# Mutating a minibinder against an Asgard riboflavin kinase

The target is a riboflavin kinase from the Asgard group: MELHEVMLLFKSNQEKDLIFGSSLKFNSKQLAVILKLGLYGAIHHPIDITSRELGQHLGVSQQTAARYLVDLEKNHLIERTRTSRGQSVKITKIGRELLENLGIMITKALFSDQHSVIIQGKIESGLGEGAWYISQEEYLRQFNEIFGFKPYPGTLNIRMLTVDDLKKVAQVRQSEPYIIHGFTKKDRKFGDVLSYRVNFQDGTIGALIIPSRTHHEKDIIELVAPVNLRKQLADDGEPPLRDGTTIKFEVLLHK

The starting design is an 88-residue minibinder: MTRRERARAMFNGLLAIVVLALVLLDDVDMSVEEFEQALEDQAQQFLDAHGAELTDEEIARYRELAQRLIDFFVEMRRAVMREYAANN

Modelled complex:
Amino acid sequence: MELHEVMLLFKSNQEKDLIFGSSLKFNSKQLAVILKLGLYGAIHHPIDITSRELGQHLGVSQQTAARYLVDLEKNHLIERTRTSRGQSVKITKIGRELLENLGIMITKALFSDQHSVIIQGKIESGLGEGAWYISQEEYLRQFNEIFGFKPYPGTLNIRMLTVDDLKKVAQVRQSEPYIIHGFTKKDRKFGDVLSYRVNFQDGTIGALIIPSRTHHEKDIIELVAPVNLRKQLADDGEPPLRDGTTIKFEVLLHK
Amino acid sequence: MTRRERARAMFNGLLAIVVLALVLLDDVDMSVEEFEQALEDQAQQFLDAHGAELTDEEIARYRELAQRLIDFFVEMRRAVMREYAANN
């Protein structure tokens, strides 16, 4: 399974990470117990398990495992019913969402050698200068060498709207870029272009670019891709994305 | 074992590292080195139990993925220790 395919499987849960990862506080032992219960199938149906069995599987005492189950129930992460053989345990909807977030974290740890940031902003029109500039053959050759694609003629301008997204853009600028080297053609100088790999929510691969000559507002970034992004990122049957539309994208950072 | 069965065993072996890391993560009396060693021992325990059933390529893949998980949780452990020190 390729990293791209795994990332697509968990893309819908990234919004949950932004909401739950910043506001949820829970014990790491609670995560261990819920993960173990999920492995036994407790997401789909109640399972029978004793505190002794759980303790053995976690490497803790029976009494400690019993305390963990009580705590999980108090936090509404599991439901328990007493049975003649011990107890029956099912993971709640809240507990399932917690496991989904953990699964995303594990997937990133297992299958990504890269840190990344999720950035969002609003589409804004430029003056069209990007289409001519990025379409220079020497740039296209280098993009194809580095990223495996030649940019569609045009850049998509994105305005950052929050301080948090501005901080993420600053983090990107501090990360090591891929350099698209400048050149001279017919006495005109074309500058270096700093670039970073980008994944869009529909699985499209692109790049964030920072031309050396840009002196525009630090809250605007430019994106390129092998396709027209306004058309590509629109839902089926919808017109191309308009100015003011919010999009999210993932920028890959090398370290 | 079939290829599918070996893949499932490897996945479960990696998840055992995750479970152990989460159990130990907030045990402030354990040093970072002891925490890391415990996770390495869990990975080796899997290989001792199942390695004869795996190909050399699968063993190498398991070691690579296990090390990525261990490194990830060691960094989380260091963050927990910094937070503990700041509050005590």

The site on the target is mostly helical and hydrophobic. Target Leu31, Ala32, Leu35 and Leu39 form one stretch of it, and Leu102, Met105, Ile106, Ala109 and Leu110 form another. Target Ser28, Lys29 and Lys36 supply polar groups. The binder meets this surface with helix 1, the loop that follows it, and helix 3.

Nothing here is measured in a lab: the structures are predicted, and each mutation's effect is judged by computation. Every mutant is made from and compared with the working design, meaning the best one so far.

## Two binder helices against the hydrophobic surface

L69Y changes binder Leu69, which sits in helix 3 and rests against target Leu110. The mutant is predicted to bind more loosely than the working design. It cannot be placed on the target with confidence, so there are no new contacts to read. A bulky ring with a polar tip may fit poorly where two leucines met.

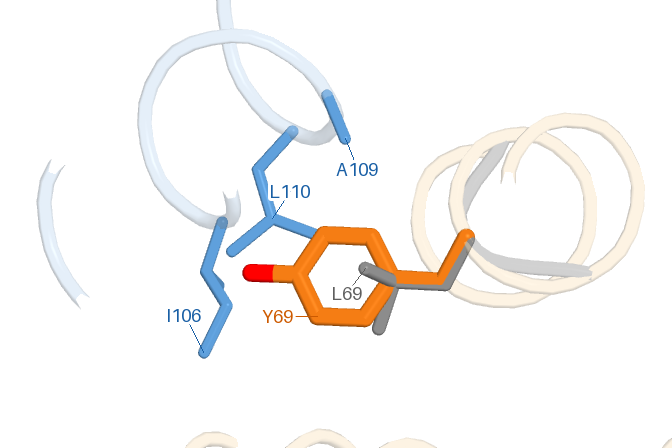
L69Y near target Ile106, Ala109 and Leu110, with the old side chain in gray, the new one in orange and target residues in blue. These views use one predicted model apiece and draw its polar contacts as dashes; the text goes by what most predictions agree on, which may be fewer bonds.

V18M and L65R come together. Binder Val18, in helix 1, touches target Leu35 and Ile106, while binder Leu65, in helix 3, touches target Leu110. Predicted binding deteriorates sharply, and no reliable complex emerges. Methionine may be too long, or arginine may bring charge onto a nonpolar surface, but this mutant cannot separate the two.

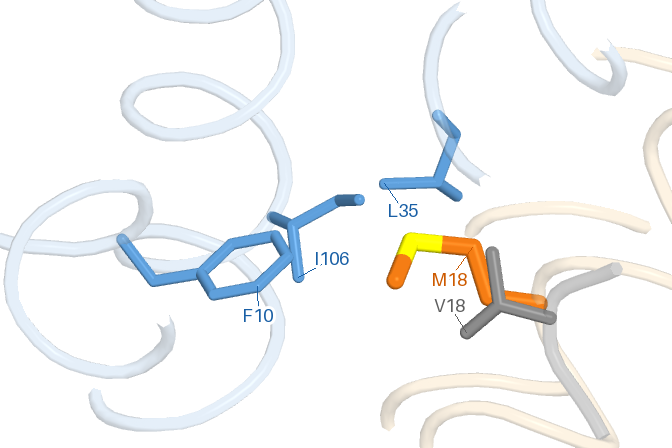
V18M beside target Phe10, Leu35 and Ile106.

V18F alone puts a ring in place of the same valine, against target Leu35 and Ile106. Its computed effect is to weaken binding greatly. Again the binder has no dependable placement, and the likely reading is that position 18 has little room for a larger side chain.

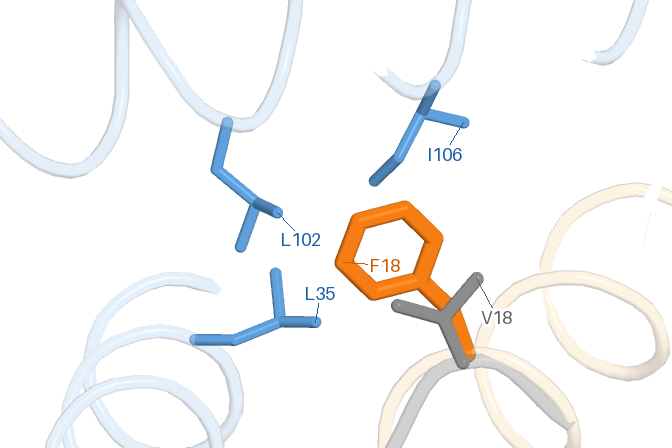
V18F beside target Leu35, Leu102 and Ile106.

R68K replaces the helix 3 arginine that hydrogen-bonds to the backbone of target Leu110. Given this mutation, the binder is expected to bind about as before. It shifts, and its Lys68 keeps the hydrogen bond while also leaning on that leucine. Either long, positively charged donor seems to serve, and the working design keeps Arg68.

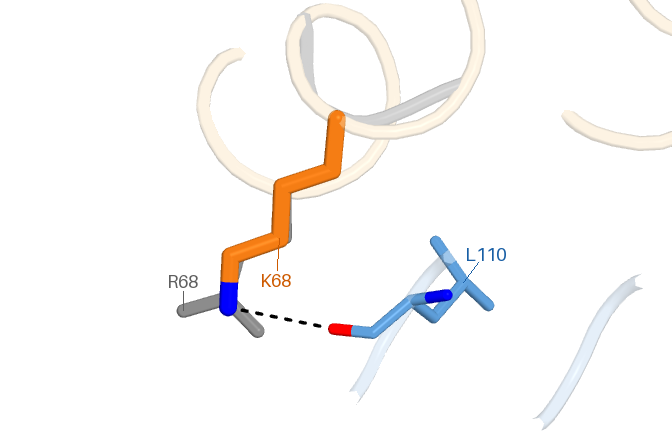
R68K next to target Leu110.

## The end of helix 1 and its loop

L22K alters binder Leu22, whose backbone hydrogen-bonds to target Ser28 and which nestles against target Ser28, Leu31 and Ala32. The mutant is modelled as far looser than the working design. No trustworthy arrangement is found, plausibly because burying a charge among nonpolar groups costs lysine its contact with water.

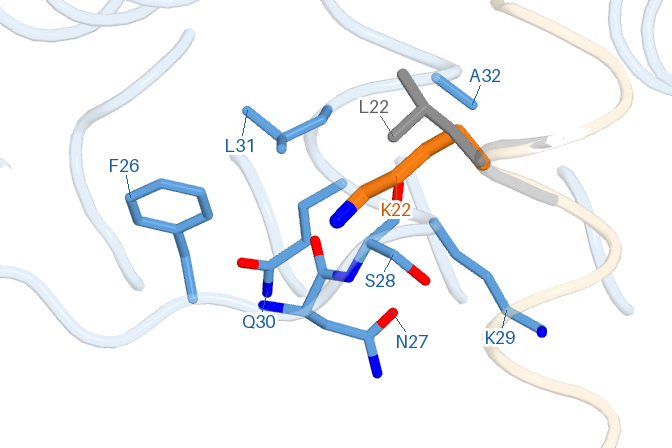
L22K with the target stretch from Phe26 to Ala32.

D26E lengthens binder Asp26, a loop residue that forms a salt bridge with target Lys29. Predicted binding persists essentially unchanged. The binder moves, and its Glu26 lies against target Ser28 without the salt bridge, in what looks like an even trade. The working design stays as it is.

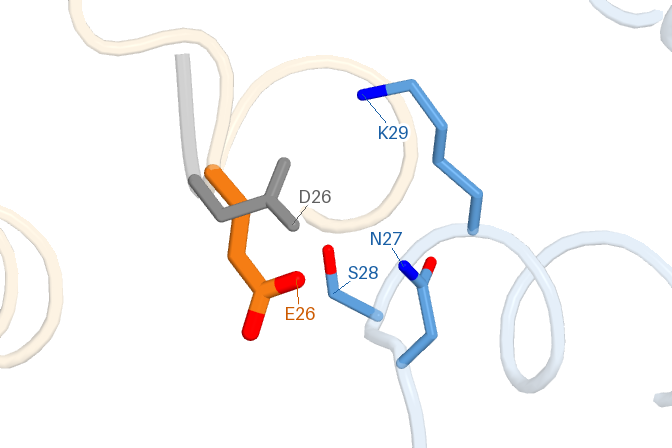
D26E near target Asn27, Ser28 and Lys29.

L22F and V23L change neighbours in helix 1. Binder Leu22 contacts target Ser28, Leu31 and Ala32, and binder Val23 makes a backbone hydrogen bond to target Lys29. What the pair does to predicted binding is strengthen it, and both mutations enter the working design. The binder resettles with its backbone hydrogen bonds intact. Its Phe22 additionally reaches target Leu102 and Met105, and its Leu23 meets target Ala32 and Leu58. The larger side chains probably fill spare hydrophobic space, though neither can be credited alone.

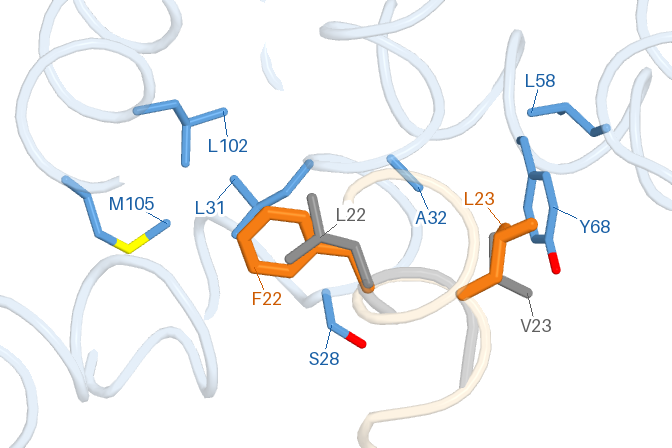
L22F and V23L among target Ser28, Leu31, Ala32, Leu58, Tyr68, Leu102 and Met105.

## Helix 3 and the loop region

F73Y adds a hydroxyl to binder Phe73, a helix 3 residue that only grazes target Met105. With it, the binder is predicted to bind far worse. No confident complex forms, and so slight a contact does not explain the loss. Perhaps the hydroxyl disturbs the binder's own packing.

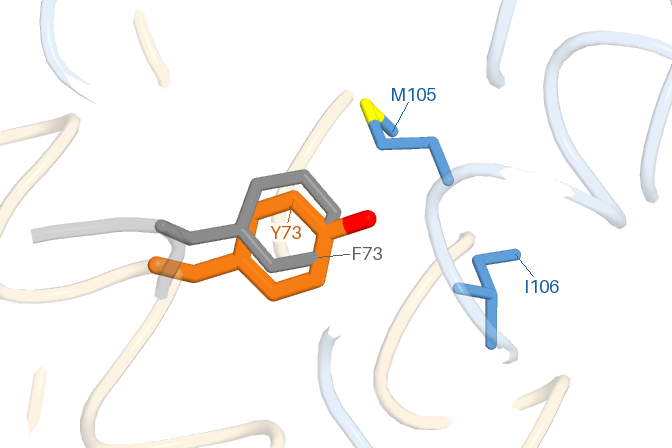
F73Y near target Met105 and Ile106.

L25F changes binder Leu25, which lies against target Ser28 at the end of helix 1. The computed result is looser binding than in the working design. The binder shifts, and its Phe25 touches target Leu3 instead. The ring may be unable to sit where leucine does.

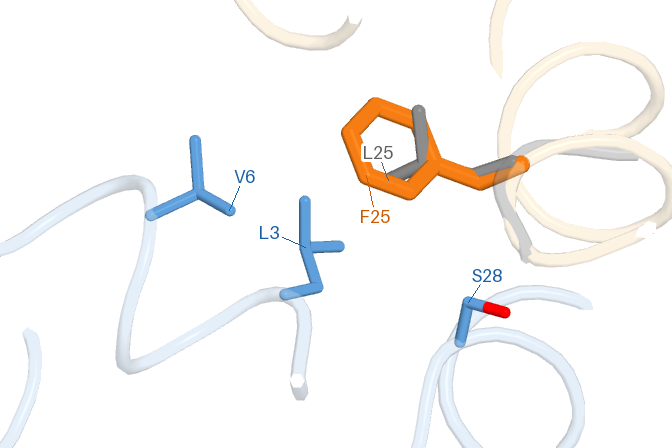
L25F with target Leu3, Val6 and Ser28.

D26A removes the binder carboxylate that pairs with target Lys29. Modelled binding deteriorates greatly. In the shifted complex, binder Ala26 touches target Lys25 and Lys29, and binder Leu23 loses its backbone hydrogen bond to that same Lys29. A methyl group offers neither charge nor hydrogen bonding, so the loop probably loses a polar anchor.

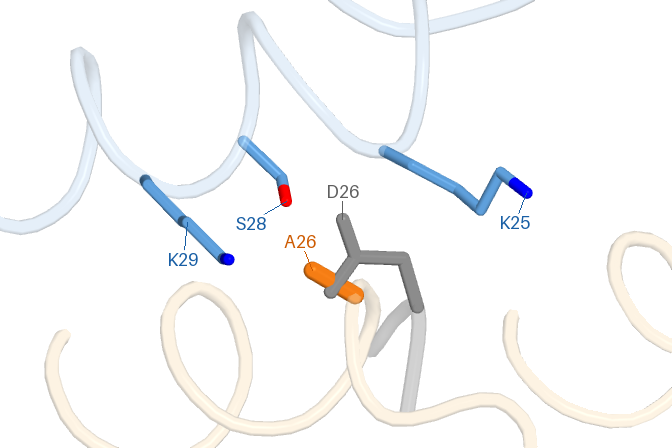
D26A with target Lys25, Ser28 and Lys29.

D26E returns, now alongside binder Phe22 and Leu23, again replacing the aspartate paired with target Lys29. Its predicted effect is to strengthen binding, and it joins the working design. The binder adjusts, and its Glu26 gives up the salt bridge to hydrogen-bond with both the backbone and side chain of target Ser28. Since this mutation was neutral earlier, the changes at 22 and 23 presumably position the longer side chain to make these bonds. A mutation's value can depend on its neighbours.

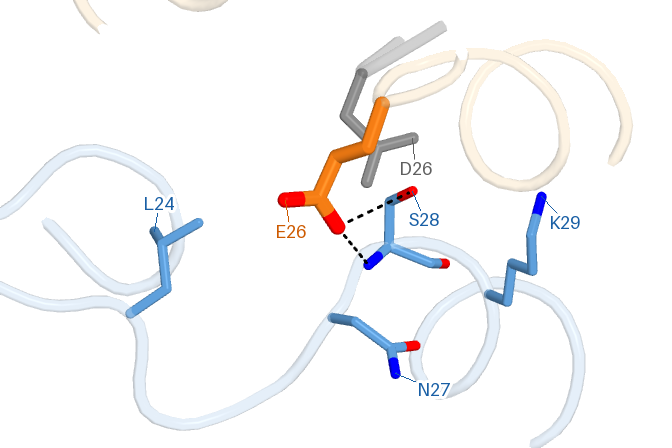
D26E with target Leu24, Asn27, Ser28 and Lys29.

F72L trims binder Phe72, which covers target Met105 and Ala109 from helix 3. Given leucine here, the binder is expected to bind worse. Its Leu72 retains only target Met105, and its Arg68 no longer nestles against target Leu110. The broad ring probably spans this patch better.

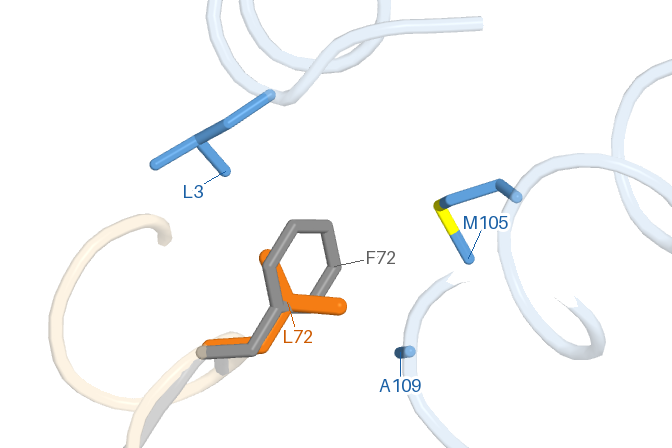
F72L near target Leu3, Met105 and Ala109.

## Along helix 1 and across to helix 3

V18A shortens binder Val18, which in the working design touches target Ile106. The mutant is predicted to bind more tightly and becomes the working design. Binder Ala18 keeps that contact as the complex rearranges. Binder Val19 gains target Lys36 and binder Leu23 gains target Tyr68, although binder Arg68 loses its packing against target Leu110. A small side chain may let the helix seat more closely, which agrees with the poor showing of the phenylalanine and methionine mutants.

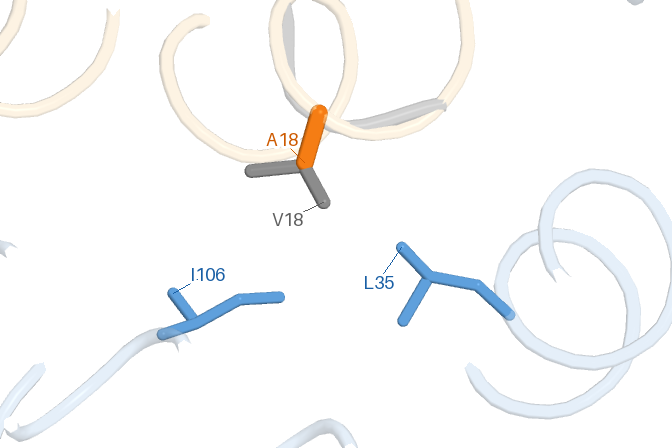
V18A beside target Leu35 and Ile106.

R4Q changes binder Arg4, early in helix 1, which has no consistent contact with the target. Computed binding stays about the same. Binder Gln4 finds no lasting partner either, although the binder shifts and its Phe22 loses touch with target Met105. Position 4 seems to lie outside the interface, and the working design keeps arginine.

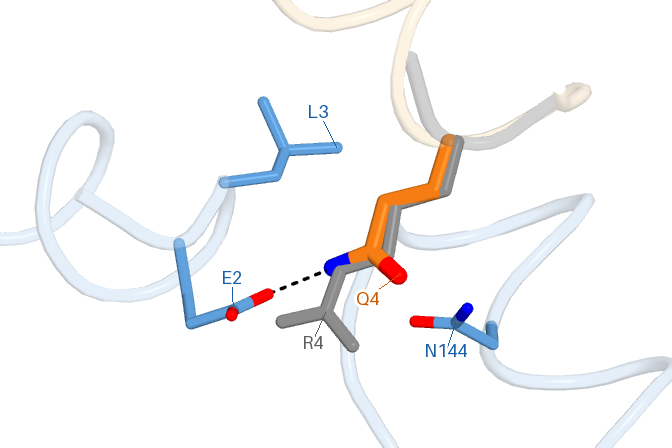
R4Q with target Glu2, Leu3 and Asn144.

A16E replaces binder Ala16, another helix 1 residue without a regular partner on the target. What it does to modelled binding is strengthen it, so it is carried forward. The binder repositions, with its Glu16 forming a salt bridge to target Lys36 and lying against target Leu39. Glutamate likely supplies both the reach and the complementary charge that alanine lacks.

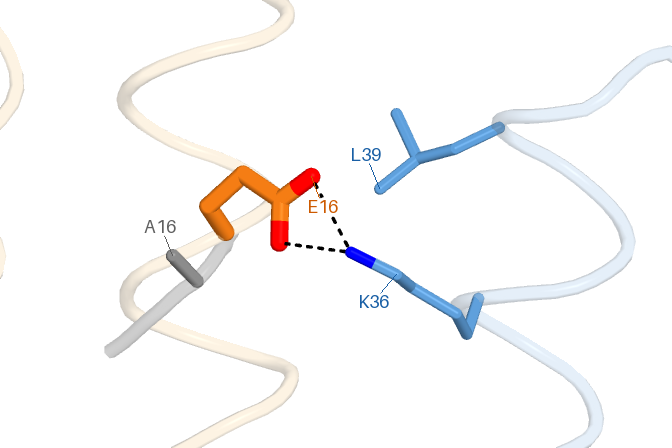
A16E beside target Lys36 and Leu39.

F22N and E26D are made together. Binder Phe22 contacts target Leu31, Ala32, Leu35, Leu102 and Met105, while binder Glu26 hydrogen-bonds to target Ser28. With both mutations, the binder is predicted to bind far worse. Its Asn22 keeps the backbone hydrogen bond to target Ser28 but misses target Leu35, Leu102 and Met105, and its Asp26 returns to target Lys29. As the complex shifts, binder Ala18 loses target Ile106 and binder Leu65 loses target Phe111. Reduced hydrophobic burial probably matters, but both mutations may contribute.

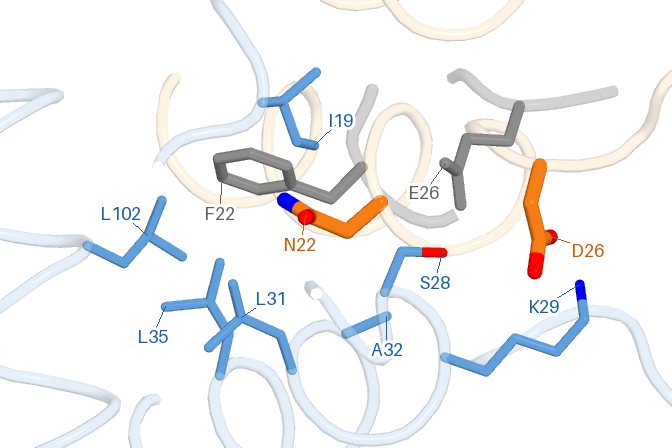
F22N and E26D among target Ile19, Ser28, Lys29, Leu31, Ala32, Leu35 and Leu102.

F22V and L69A shrink binder Phe22, in that same hydrophobic cluster, and binder Leu69, against target Leu110. The mutant is computed to be far looser than the working design and has no reliable placement. Removing nonpolar bulk from both helices probably leaves gaps, though each mutation's share is unknown.

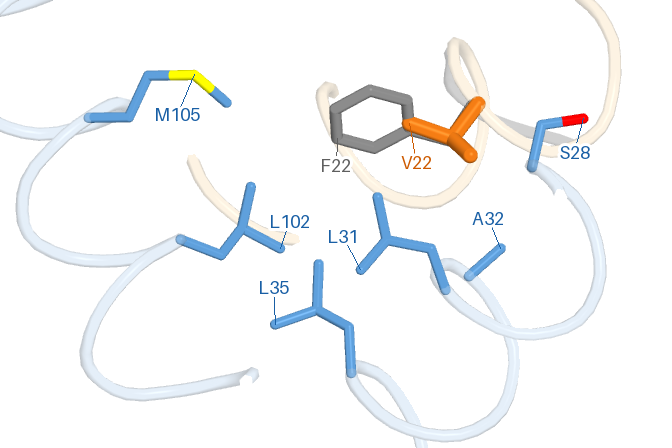
F22V among target Ser28, Leu31, Ala32, Leu35, Leu102 and Met105.

## The whole interface

The best design carries A16E, V18A, L22F, V23L and D26E. Its interface is modelled with confidence, and it is predicted to bind far better than the start.

Its sequence is: MTRRERARAMFNGLLEIAVLAFLLLEDVDMSVEEFEQALEDQAQQFLDAHGAELTDEEIARYRELAQRLIDFFVEMRRAVMREYAANN

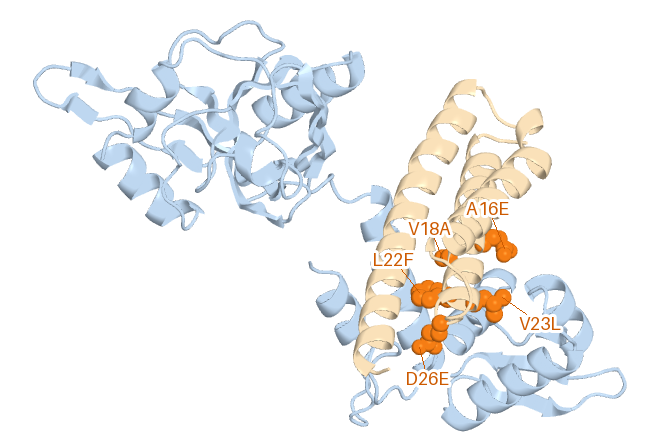
The final complex, with the target in pale blue, the binder in pale orange and side chains that differ from the start as orange spheres.

The predictions favor a hydrophobic helix 1 face with side chains sized to their places. Binder Phe22 and Leu23, favored as a pair, reach across the target's nonpolar surface, while position 18 does best with a small alanine against target Ile106. Binder Leu15 and Val19 add packing, though neither is varied here. On helix 3, the predictions favor keeping Leu65 and Leu69 against target Leu110 and the Phe72 ring over target Met105 and Ala109. Position 68 accepts arginine or lysine as a donor to the target backbone.

Around this core, the predictions favor glutamate at binder position 16, facing target Lys36, and at position 26, facing target Ser28, once binder Phe22 and Leu23 are present. They disfavor bulk at binder position 18, charge at 22 and probably small or polar residues there too, phenylalanine at 25, alanine at 26, leucine at 72, and tyrosine at 69 or 73.